Researcher: The target is a DUF3870 domain-containing protein from Dysosmobacter sp.

Target sequence: MAIDYQNPNVVYFSANGAMPNNTSGGSMYKVLALGVLVDVSTGVILDADINMVTDLSVRYICSQLIGSHIDSEWEIILNRFDRLQIPAQRSVIVALKAVREKYQKYINCHQKYPLTEKRFRGNV

Starting nanobody, numbered sequentially along the chain: QVQLVESGGGLVQAGGSLRLACIASGRTSDIRLMAWFRQAPGKEREFVAAILWSHGVAYYGESVKGRFTISRDNAKNTVYLQMNRLKPEDTAVYFCAAQGIANYFNFEPETLDFWGQGTQVTVSS

The two are predicted to dock like this:
Amino acid sequence: MAIDYQNPNVVYFSANGAMPNNTSGGSMYKVLALGVLVDVSTGVILDADINMVTDLSVRYICSQLIGSHIDSEWEIILNRFDRLQIPAQRSVIVALKAVREKYQKYINCHQKYPLTEKRFRGNV
Amino acid sequence: QVQLVESGGGLVQAGGSLRLACIASGRTSDIRLMAWFRQAPGKEREFVAAILWSHGVAYYGESVKGRFTISRDNAKNTVYLQMNRLKPEDTAVYFCAAQGIANYFNFEPETLDFWGQGTQVTVSS
């Protein structure tokens, strides 16, 4: 069973961080972008991607996310990044925290019962 | 390096229930999920259910959703498949499978690194 991108419970969240190796004076600057695909009905991270220079960095970072639960395993996920010994470590963690915040806002807006539906069921 | 042993298969009448178990042994610390697949004669292997080992979220194939329940006991390295309201079309060999954390995350048979020998489930009409 492959990921069904047409499933409305499969939601893409992304967030940015600043790359610490930006050049001075507006010559060149690079934005770190983290994308995470989440099954919002369960909280499971289905896939992830990040714009790191080496493929090994991308695979390593994404391996710490994929299959994990974005809420119940949050502290476990954060602790895994202690082993990410790169200049951009803090930027990756900042982007990850922003992704989780977007996820939390999303489920708060979409998991509440509609007031009309809840009131109907409660009055029947 | 991971061995999977299924049990609980057998013959049951339509509408009945059966509980399969799969005990994992060996190096289980790197397992992402445990799953059940089934294969009827002349058909391709079909995804039945999976459970993510670290947090217990479960996924089900459409044909069994609402009738089957997968569960885990991490202390015993065991997964269970509770099969209720069984139908003749549930007749198949049921395989326990496990996916390592290094593999791609999906429920395709190709990403399941370890497989049990299978246990026969037969549902009579």
């Amino acid at each position: 069973m492959a990921i069904d991108y047409q499933n409305p419970n499969v939601v893409y969240f992304s967030a940015n961080g600043a790359m610490p190796n930006n050049t001075s004076g507006g010559s060149m600057y690079k934005v770190l972008a983290l994308g995470v695909l989440v099954d919002v009905s369960t909280g499971v991270i289905l896939d992830a991607d990040i714009n790191m220079v080496t493929d090994l960095s991308v695979r390593y970072i994404c391996s710490q996310l994929i299959g994990s639960h974005i809420d119940s395993e949050w502290e476990i996920i954060l602790n895994r990044f202690d082993r990410l010994q790169i200049p951009a470590q803090r930027s990756v963690i900042v982007a990850l925290k922003a992704v989780r915040e977007k996820y939390q806002k999303y489920i708060n807006c979409h998991q509440k019962y509609p007031l009309t539906e809840k009131r109907f069921r409660g009055n029947v | 390096q991971v061995q999977l042993v299924e049990s609980g298969g057998g013959l049951v009448q339509a509408g009945g229930s059966l509980r399969l178990a799969c005990i994992a042994s060996g190096r289980t610390s790197d397992i992402r999920l445990m799953a059940w697949f089934r294969q009827a004669p002349g058909k391709e292997r079909e995804f039945v259910a999976a459970i993510l080992w670290s947090h217990g979220v479960a996924y089900y194939g459409e044909s069994v959703k609402g009738r089957f329940t997968i569960s885990r006991d991490n202390a015993k390295n065991t997964v269970y498949l509770q099969m209720n309201r069984l139908k003749p079309e549930d007749t198949a060999v049921y395989f326990c499978a496990a996916q390592g954390i290094a593999n791609y995350f999906n429920f395709e048979p190709e990403t399941l690194d370890f497989w049990g020998q299978g246990t026969q489930v037969t549902v009579s009409s």

Modeller: All structures and binding outcomes here are computed predictions, not assay measurements.

Researcher: Would Val57→Gln, in the nanobody's CDR2, make it a better binder?

Modeller: Probably not; it looks far worse. Val57 rests against the target's Thr42 and Val44, while the glutamine variant has no reliable pose. A longer, polar side chain may fit that small patch poorly.

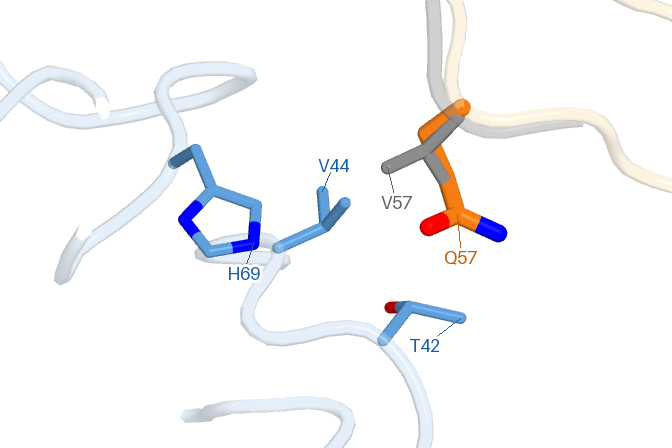
Val57→Gln on the earlier pose, with the old side chain gray, the new one orange, and target Thr42, Val44 and His69 blue. Only one of the repeated predictions is pictured each time, with dashes for its possible hydrogen bonds; a bond that most other predictions lack is treated as absent in the text.

Researcher: Would Asn106→Ala, in CDR3, change how the starting design binds?

Modeller: Yes, it is predicted to bind far more weakly. Either residue only grazes target Met1, but the pose shifts. Binder Arg32 gains a hydrogen bond to the target's Ile66 backbone, while His55, Tyr59 and Glu108 lose packing on target Ser68, Thr42 and Met1, respectively. Asn106 may help shape its loop.

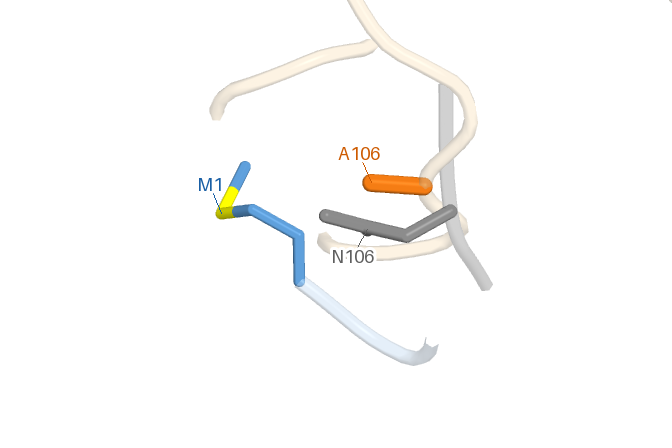
Asn106→Ala beside target Met1.

Researcher: Explain what Ser54→Ala, in CDR2, does to binding.

Modeller: It severely impairs predicted binding. Ser54 hydrogen-bonds to target Glu73, and with alanine no dependable pose emerges. Only a hydroxyl is removed, so that bond probably matters.

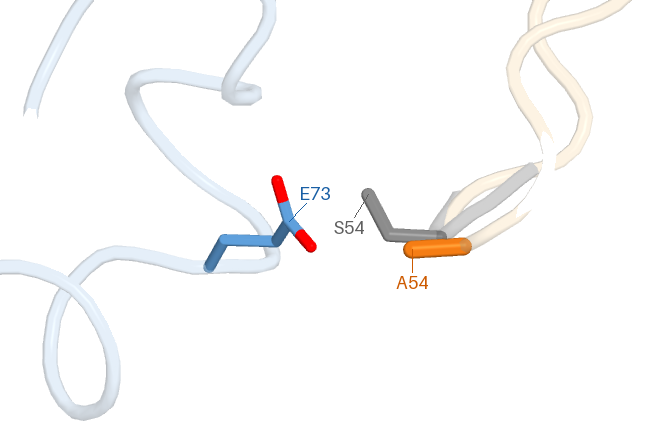
Ser54→Ala on the earlier pose, with target Glu73.

Researcher: Would Tyr59→Phe, also in CDR2, be an improvement?

Modeller: Probably not; it looks much worse. Tyr59 packs on target Thr42 and hydrogen-bonds to both it and Asp39. Phenylalanine keeps the ring but cannot make those bonds, which may be why its placement is uncertain.

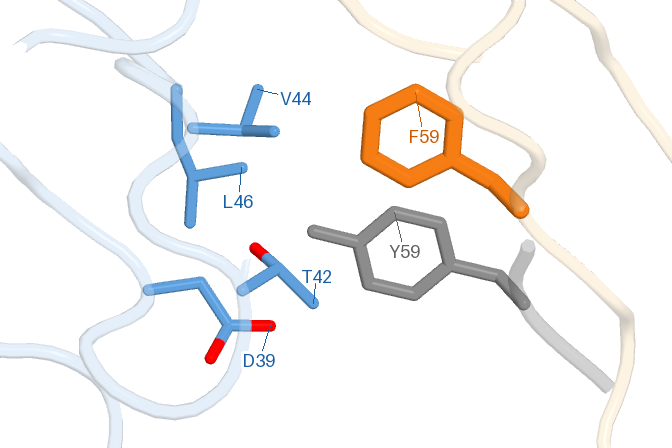
Tyr59→Phe with target Asp39, Thr42, Val44 and Leu46.

Researcher: Would His55→Val + Glu108→Lys alter binding?

Modeller: Yes, it is expected to be far weaker. In CDR2, His55 hydrogen-bonds to the target's Gly67 backbone and packs on Ser68, His69 and Glu73; valine keeps only the last two contacts. In CDR3, Glu108 bonds to the backbone of target Met1 and Ala2, whereas lysine finds no steady partner. The pose shifts, making some new contacts but breaking Tyr59's hydrogen bonds. Either mutation could be responsible.

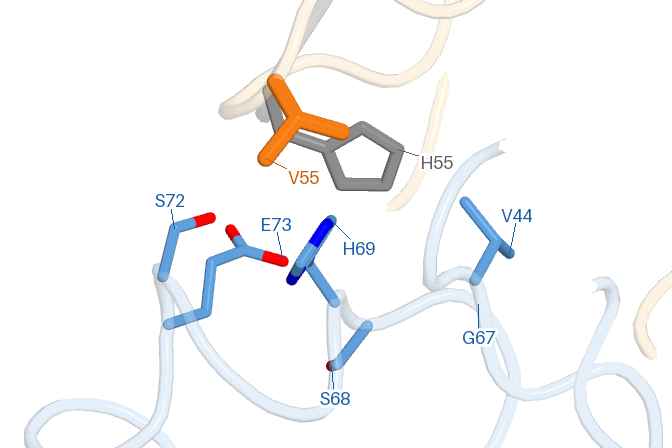
His55→Val with target Gly67, Ser68, His69 and Glu73.

Researcher: What does His55→Val + Asn103→Ser do?

Modeller: It sharply impairs predicted binding, leaving no credible pose. Asn103, in CDR3, has no steady target contact in the starting design, so losing the histidine's contacts is the likelier cause, though that is not isolated.

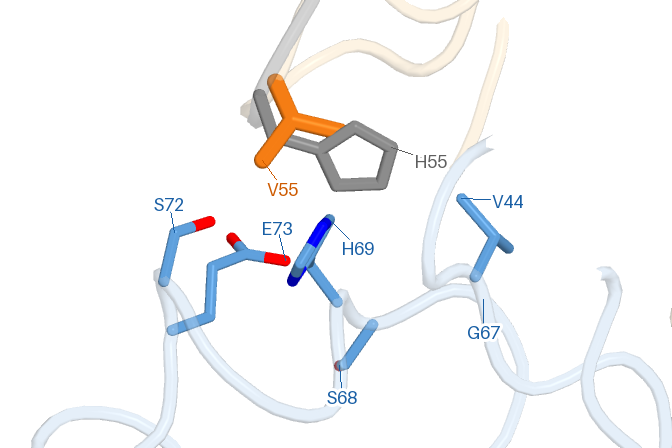
His55→Val near target Gly67, Ser68, His69 and Glu73.

Researcher: Would Tyr59→Lys + Phe107→Trp make the binder better?

Modeller: Probably not; it looks far worse and cannot be placed with confidence. Lysine replaces the ring and hydroxyl facing target Asp39 and Thr42. Phe107, in CDR3, packs on target Met1 and pairs with it backbone to backbone, an arrangement that bulkier tryptophan might disturb. The effects cannot be separated.

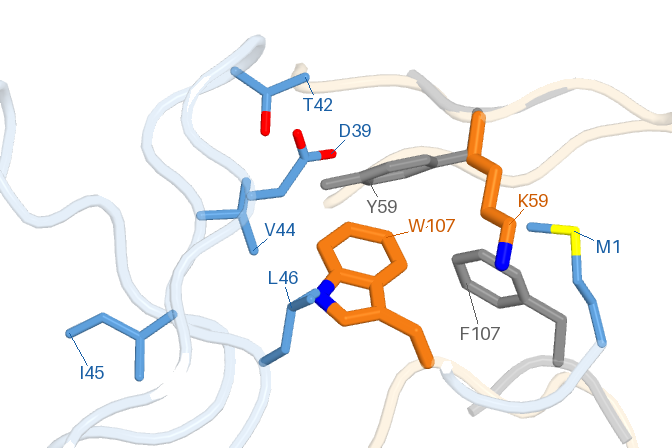
Tyr59→Lys + Phe107→Trp on the earlier pose, with target Met1, Asp39 and Thr42.

Researcher: Would Leu52→Tyr, in CDR2, leave it binding any differently?

Modeller: Yes, more strongly in the prediction, and this becomes the incumbent, the design to beat. Leucine only brushes target Gly67, whereas tyrosine packs against Gly67 and Val44, plausibly filling spare room. The pose shifts: binder Phe105 leaves target Val44, Ile66 and Gly67 for Ala2 and Ile3, and Tyr59 reaches target Met1.

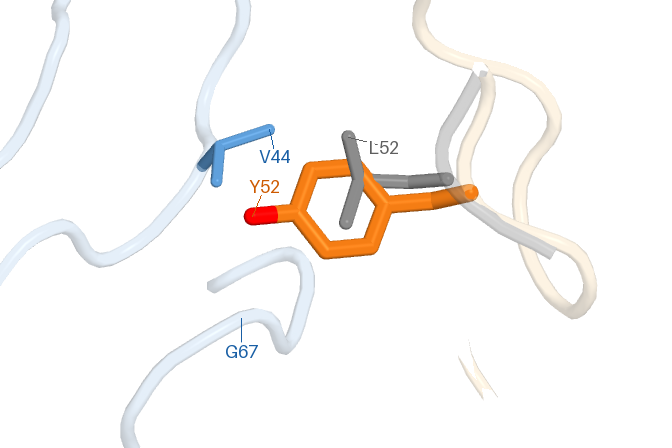
Leu52→Tyr with target Val44 and Gly67.

Researcher: Explain the effect of Asn103→Val + Tyr104→Lys, in CDR3.

Modeller: It enhances predicted binding, so both mutations join Tyr52 in the incumbent. In the shifted pose, Asn103 bonds to the target's Ser63 backbone and packs on Ile66. Valine only skims Ile66, as does either residue at 104. Binder Phe105 gains packing on target Met1, but the local contacts do not explain the improvement, and neither mutation can take sole credit.

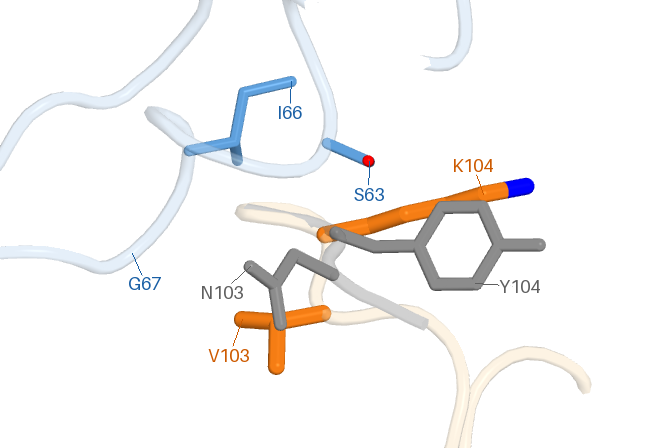
Asn103→Val + Tyr104→Lys with target Ser63, Ile66 and Gly67.

Researcher: Would Phe105→Leu + Phe107→Ile improve on that?

Modeller: Probably not; it looks far worse. Phe105 spans target Met1, Ala2, Ile3 and Leu46, while leucine reaches only Leu46. Ile107 preserves both the backbone bond and the packing with Met1, so suspicion falls on the smaller side chain at 105.

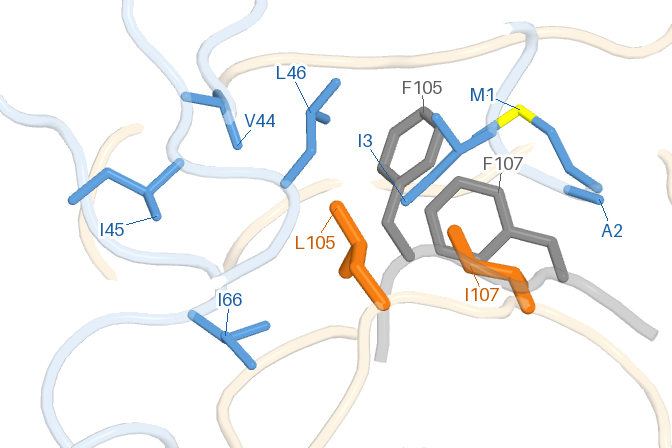
Phe105→Leu + Phe107→Ile with target Met1, Ala2, Ile3 and Leu46.

Researcher: Would Ser54→Thr + Phe107→Ile bind any differently from the incumbent?

Modeller: No, essentially no differently in the prediction, and the incumbent stays. Threonine retains a hydroxyl and the bond to target Glu73. Ile107 loses packing on target Met1 but keeps the backbone bond, while binder Lys104 picks up contact with target Asp47. Isoleucine's apparent tolerance here points further to Leu105 as the previous round's problem.

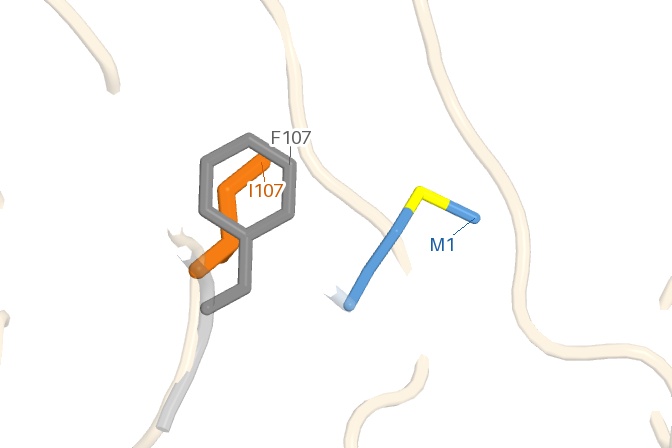
Phe107→Ile beside target Met1.

Researcher: What does Tyr59→Phe do in the present incumbent?

Modeller: It greatly impairs predicted binding. The ring packs on target Met1 and Val44, but the hydrogen bonds to Asp39 and Thr42 are gone. Binder Tyr52 also loses target Val44, and Phe105 loses Met1 and Ala2. In both backgrounds, the hydroxyl appears to anchor the interface.

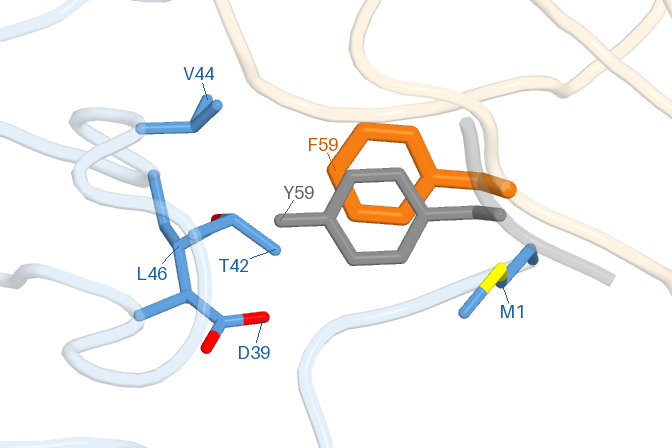
Tyr59→Phe with target Met1, Asp39, Thr42 and Val44.

Researcher: Would Tyr52→Leu make a better binder, now that CDR3 has changed?

Modeller: Probably not; it looks much worse. Leucine touches target Gly67 but lacks the ring's contact with Val44. Binder Phe105 returns to Val44 and Val103 settles on target Ile66 and Gly67, yet Tyr59 loses its Met1 packing and Thr42 bond, and His55 loses Glu73. Tyr52 seems to support its neighbours' contacts too.

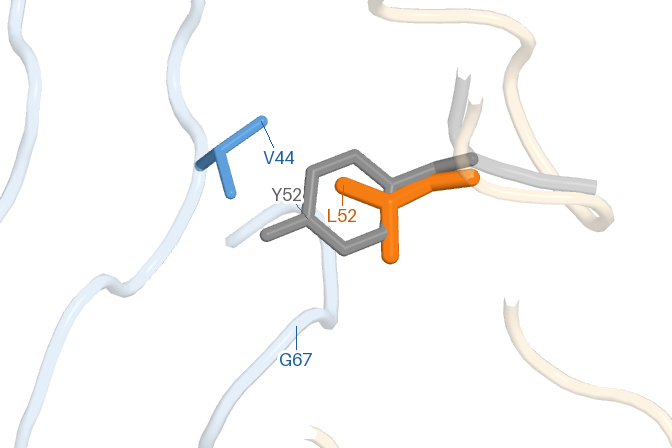
Tyr52→Leu with target Val44 and Gly67.

Researcher: Would Ser54→Asn + His55→Val make any difference?

Modeller: Yes, predicted binding is far weaker. Asparagine still hydrogen-bonds to target Glu73, but valine packs only on Glu73, giving up the Gly67 bond and the Ser68 and His69 contacts. Binder Phe105 also loses target Met1 and Ala2. Valine is again the likelier cause, though it never appears alone.

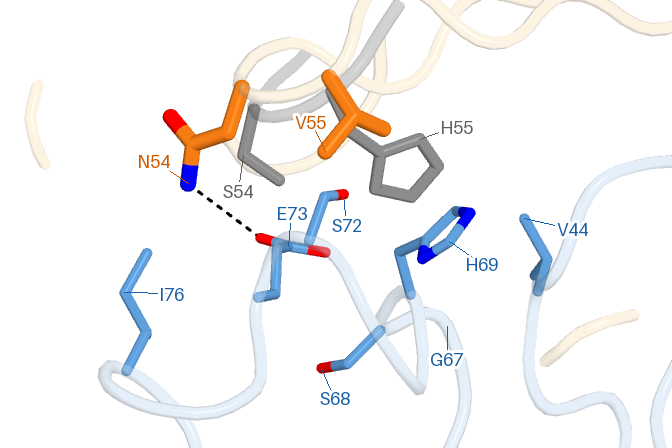
Ser54→Asn + His55→Val with target Gly67, Ser68, His69 and Glu73.

Researcher: Explain what Asn106→Phe does.

Modeller: It impairs predicted binding. Asparagine barely meets target Met1 and Ala2, while phenylalanine packs on Ala2 and Ile3. However, binder Phe105 loses Met1 and Tyr59 loses packing on target Thr42. With both a smaller and a larger replacement faring worse, asparagine's role may be to shape the loop.

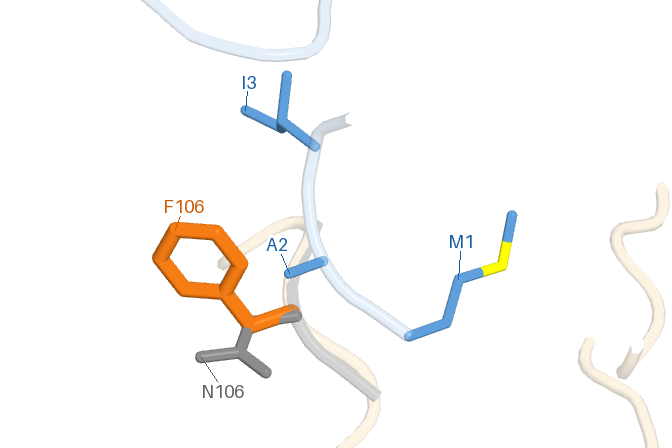
Asn106→Phe with target Met1, Ala2 and Ile3.

Researcher: Would His55→Arg + Tyr59→Thr make the binder better?

Modeller: Probably not; it looks far worse, with no trustworthy pose. Arginine could in principle pair with target Glu73, but may not reproduce histidine's fit along Gly67 to His69. Threonine has a hydroxyl, yet is probably too short to reach target Asp39 and Thr42. Either could explain the result.

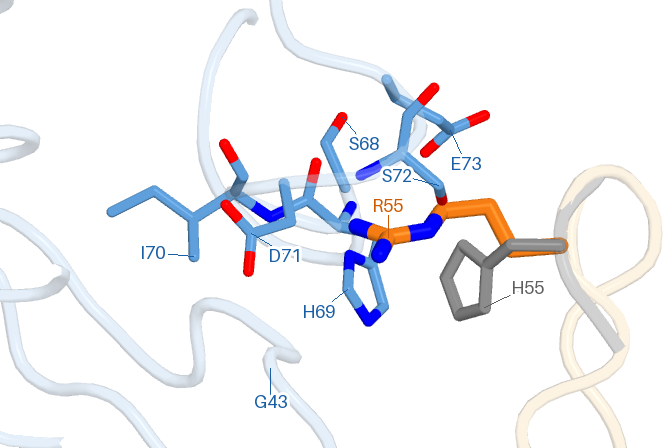
His55→Arg on the earlier pose, with target Ser68, His69 and Glu73.

Researcher: Which design is best overall?

Modeller: The one carrying Leu52→Tyr + Asn103→Val + Tyr104→Lys. It is predicted to bind far better than the start, with a confidently modelled interface.

Its sequence: QVQLVESGGGLVQAGGSLRLACIASGRTSDIRLMAWFRQAPGKEREFVAAIYWSHGVAYYGESVKGRFTISRDNAKNTVYLQMNRLKPEDTAVYFCAAQGIAVKFNFEPETLDFWGQGTQVTVSS

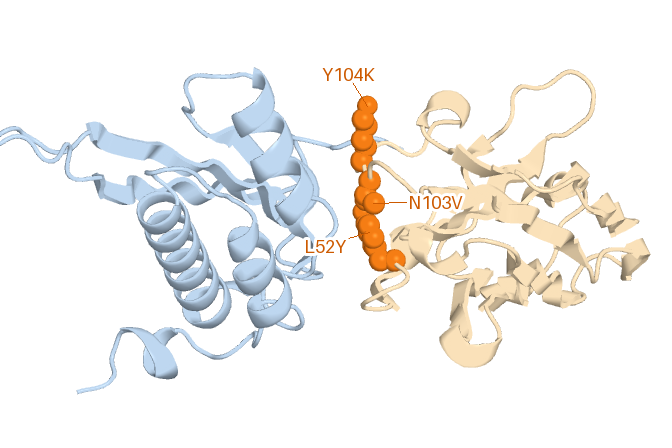
The final complex, with the target pale blue, the binder pale orange and side chains that differ from the start as orange spheres.

Researcher: What does this target want from a binder?

Modeller: In CDR2, the predictions favor tyrosine at 52 over target Val44 and Gly67, and a small hydroxyl side chain at 54 for Glu73. They favor histidine at 55 along the target's Gly67 to His69 loop, compact valine at 57 against Thr42 and Val44, and tyrosine at 59 bonding to Asp39 and Thr42.

CDR3 holds the target's N-terminus. There they favor phenylalanine at 105 across Met1 to Ile3 and Leu46, asparagine at 106, and Val103 with Lys104 as a pair. Position 107 bonds through its backbone and seems to accept isoleucine. Binder Glu108 and framework Phe47 also engage Met1. Binder Arg32 lies near target Arg80, a possible repulsion that remains untested.

The predictions argue against removing the hydroxyl at 54 or 59, putting glutamine at 57, shrinking the rings at 52 or probably 105, and adding packing at the expense of neighbouring contacts.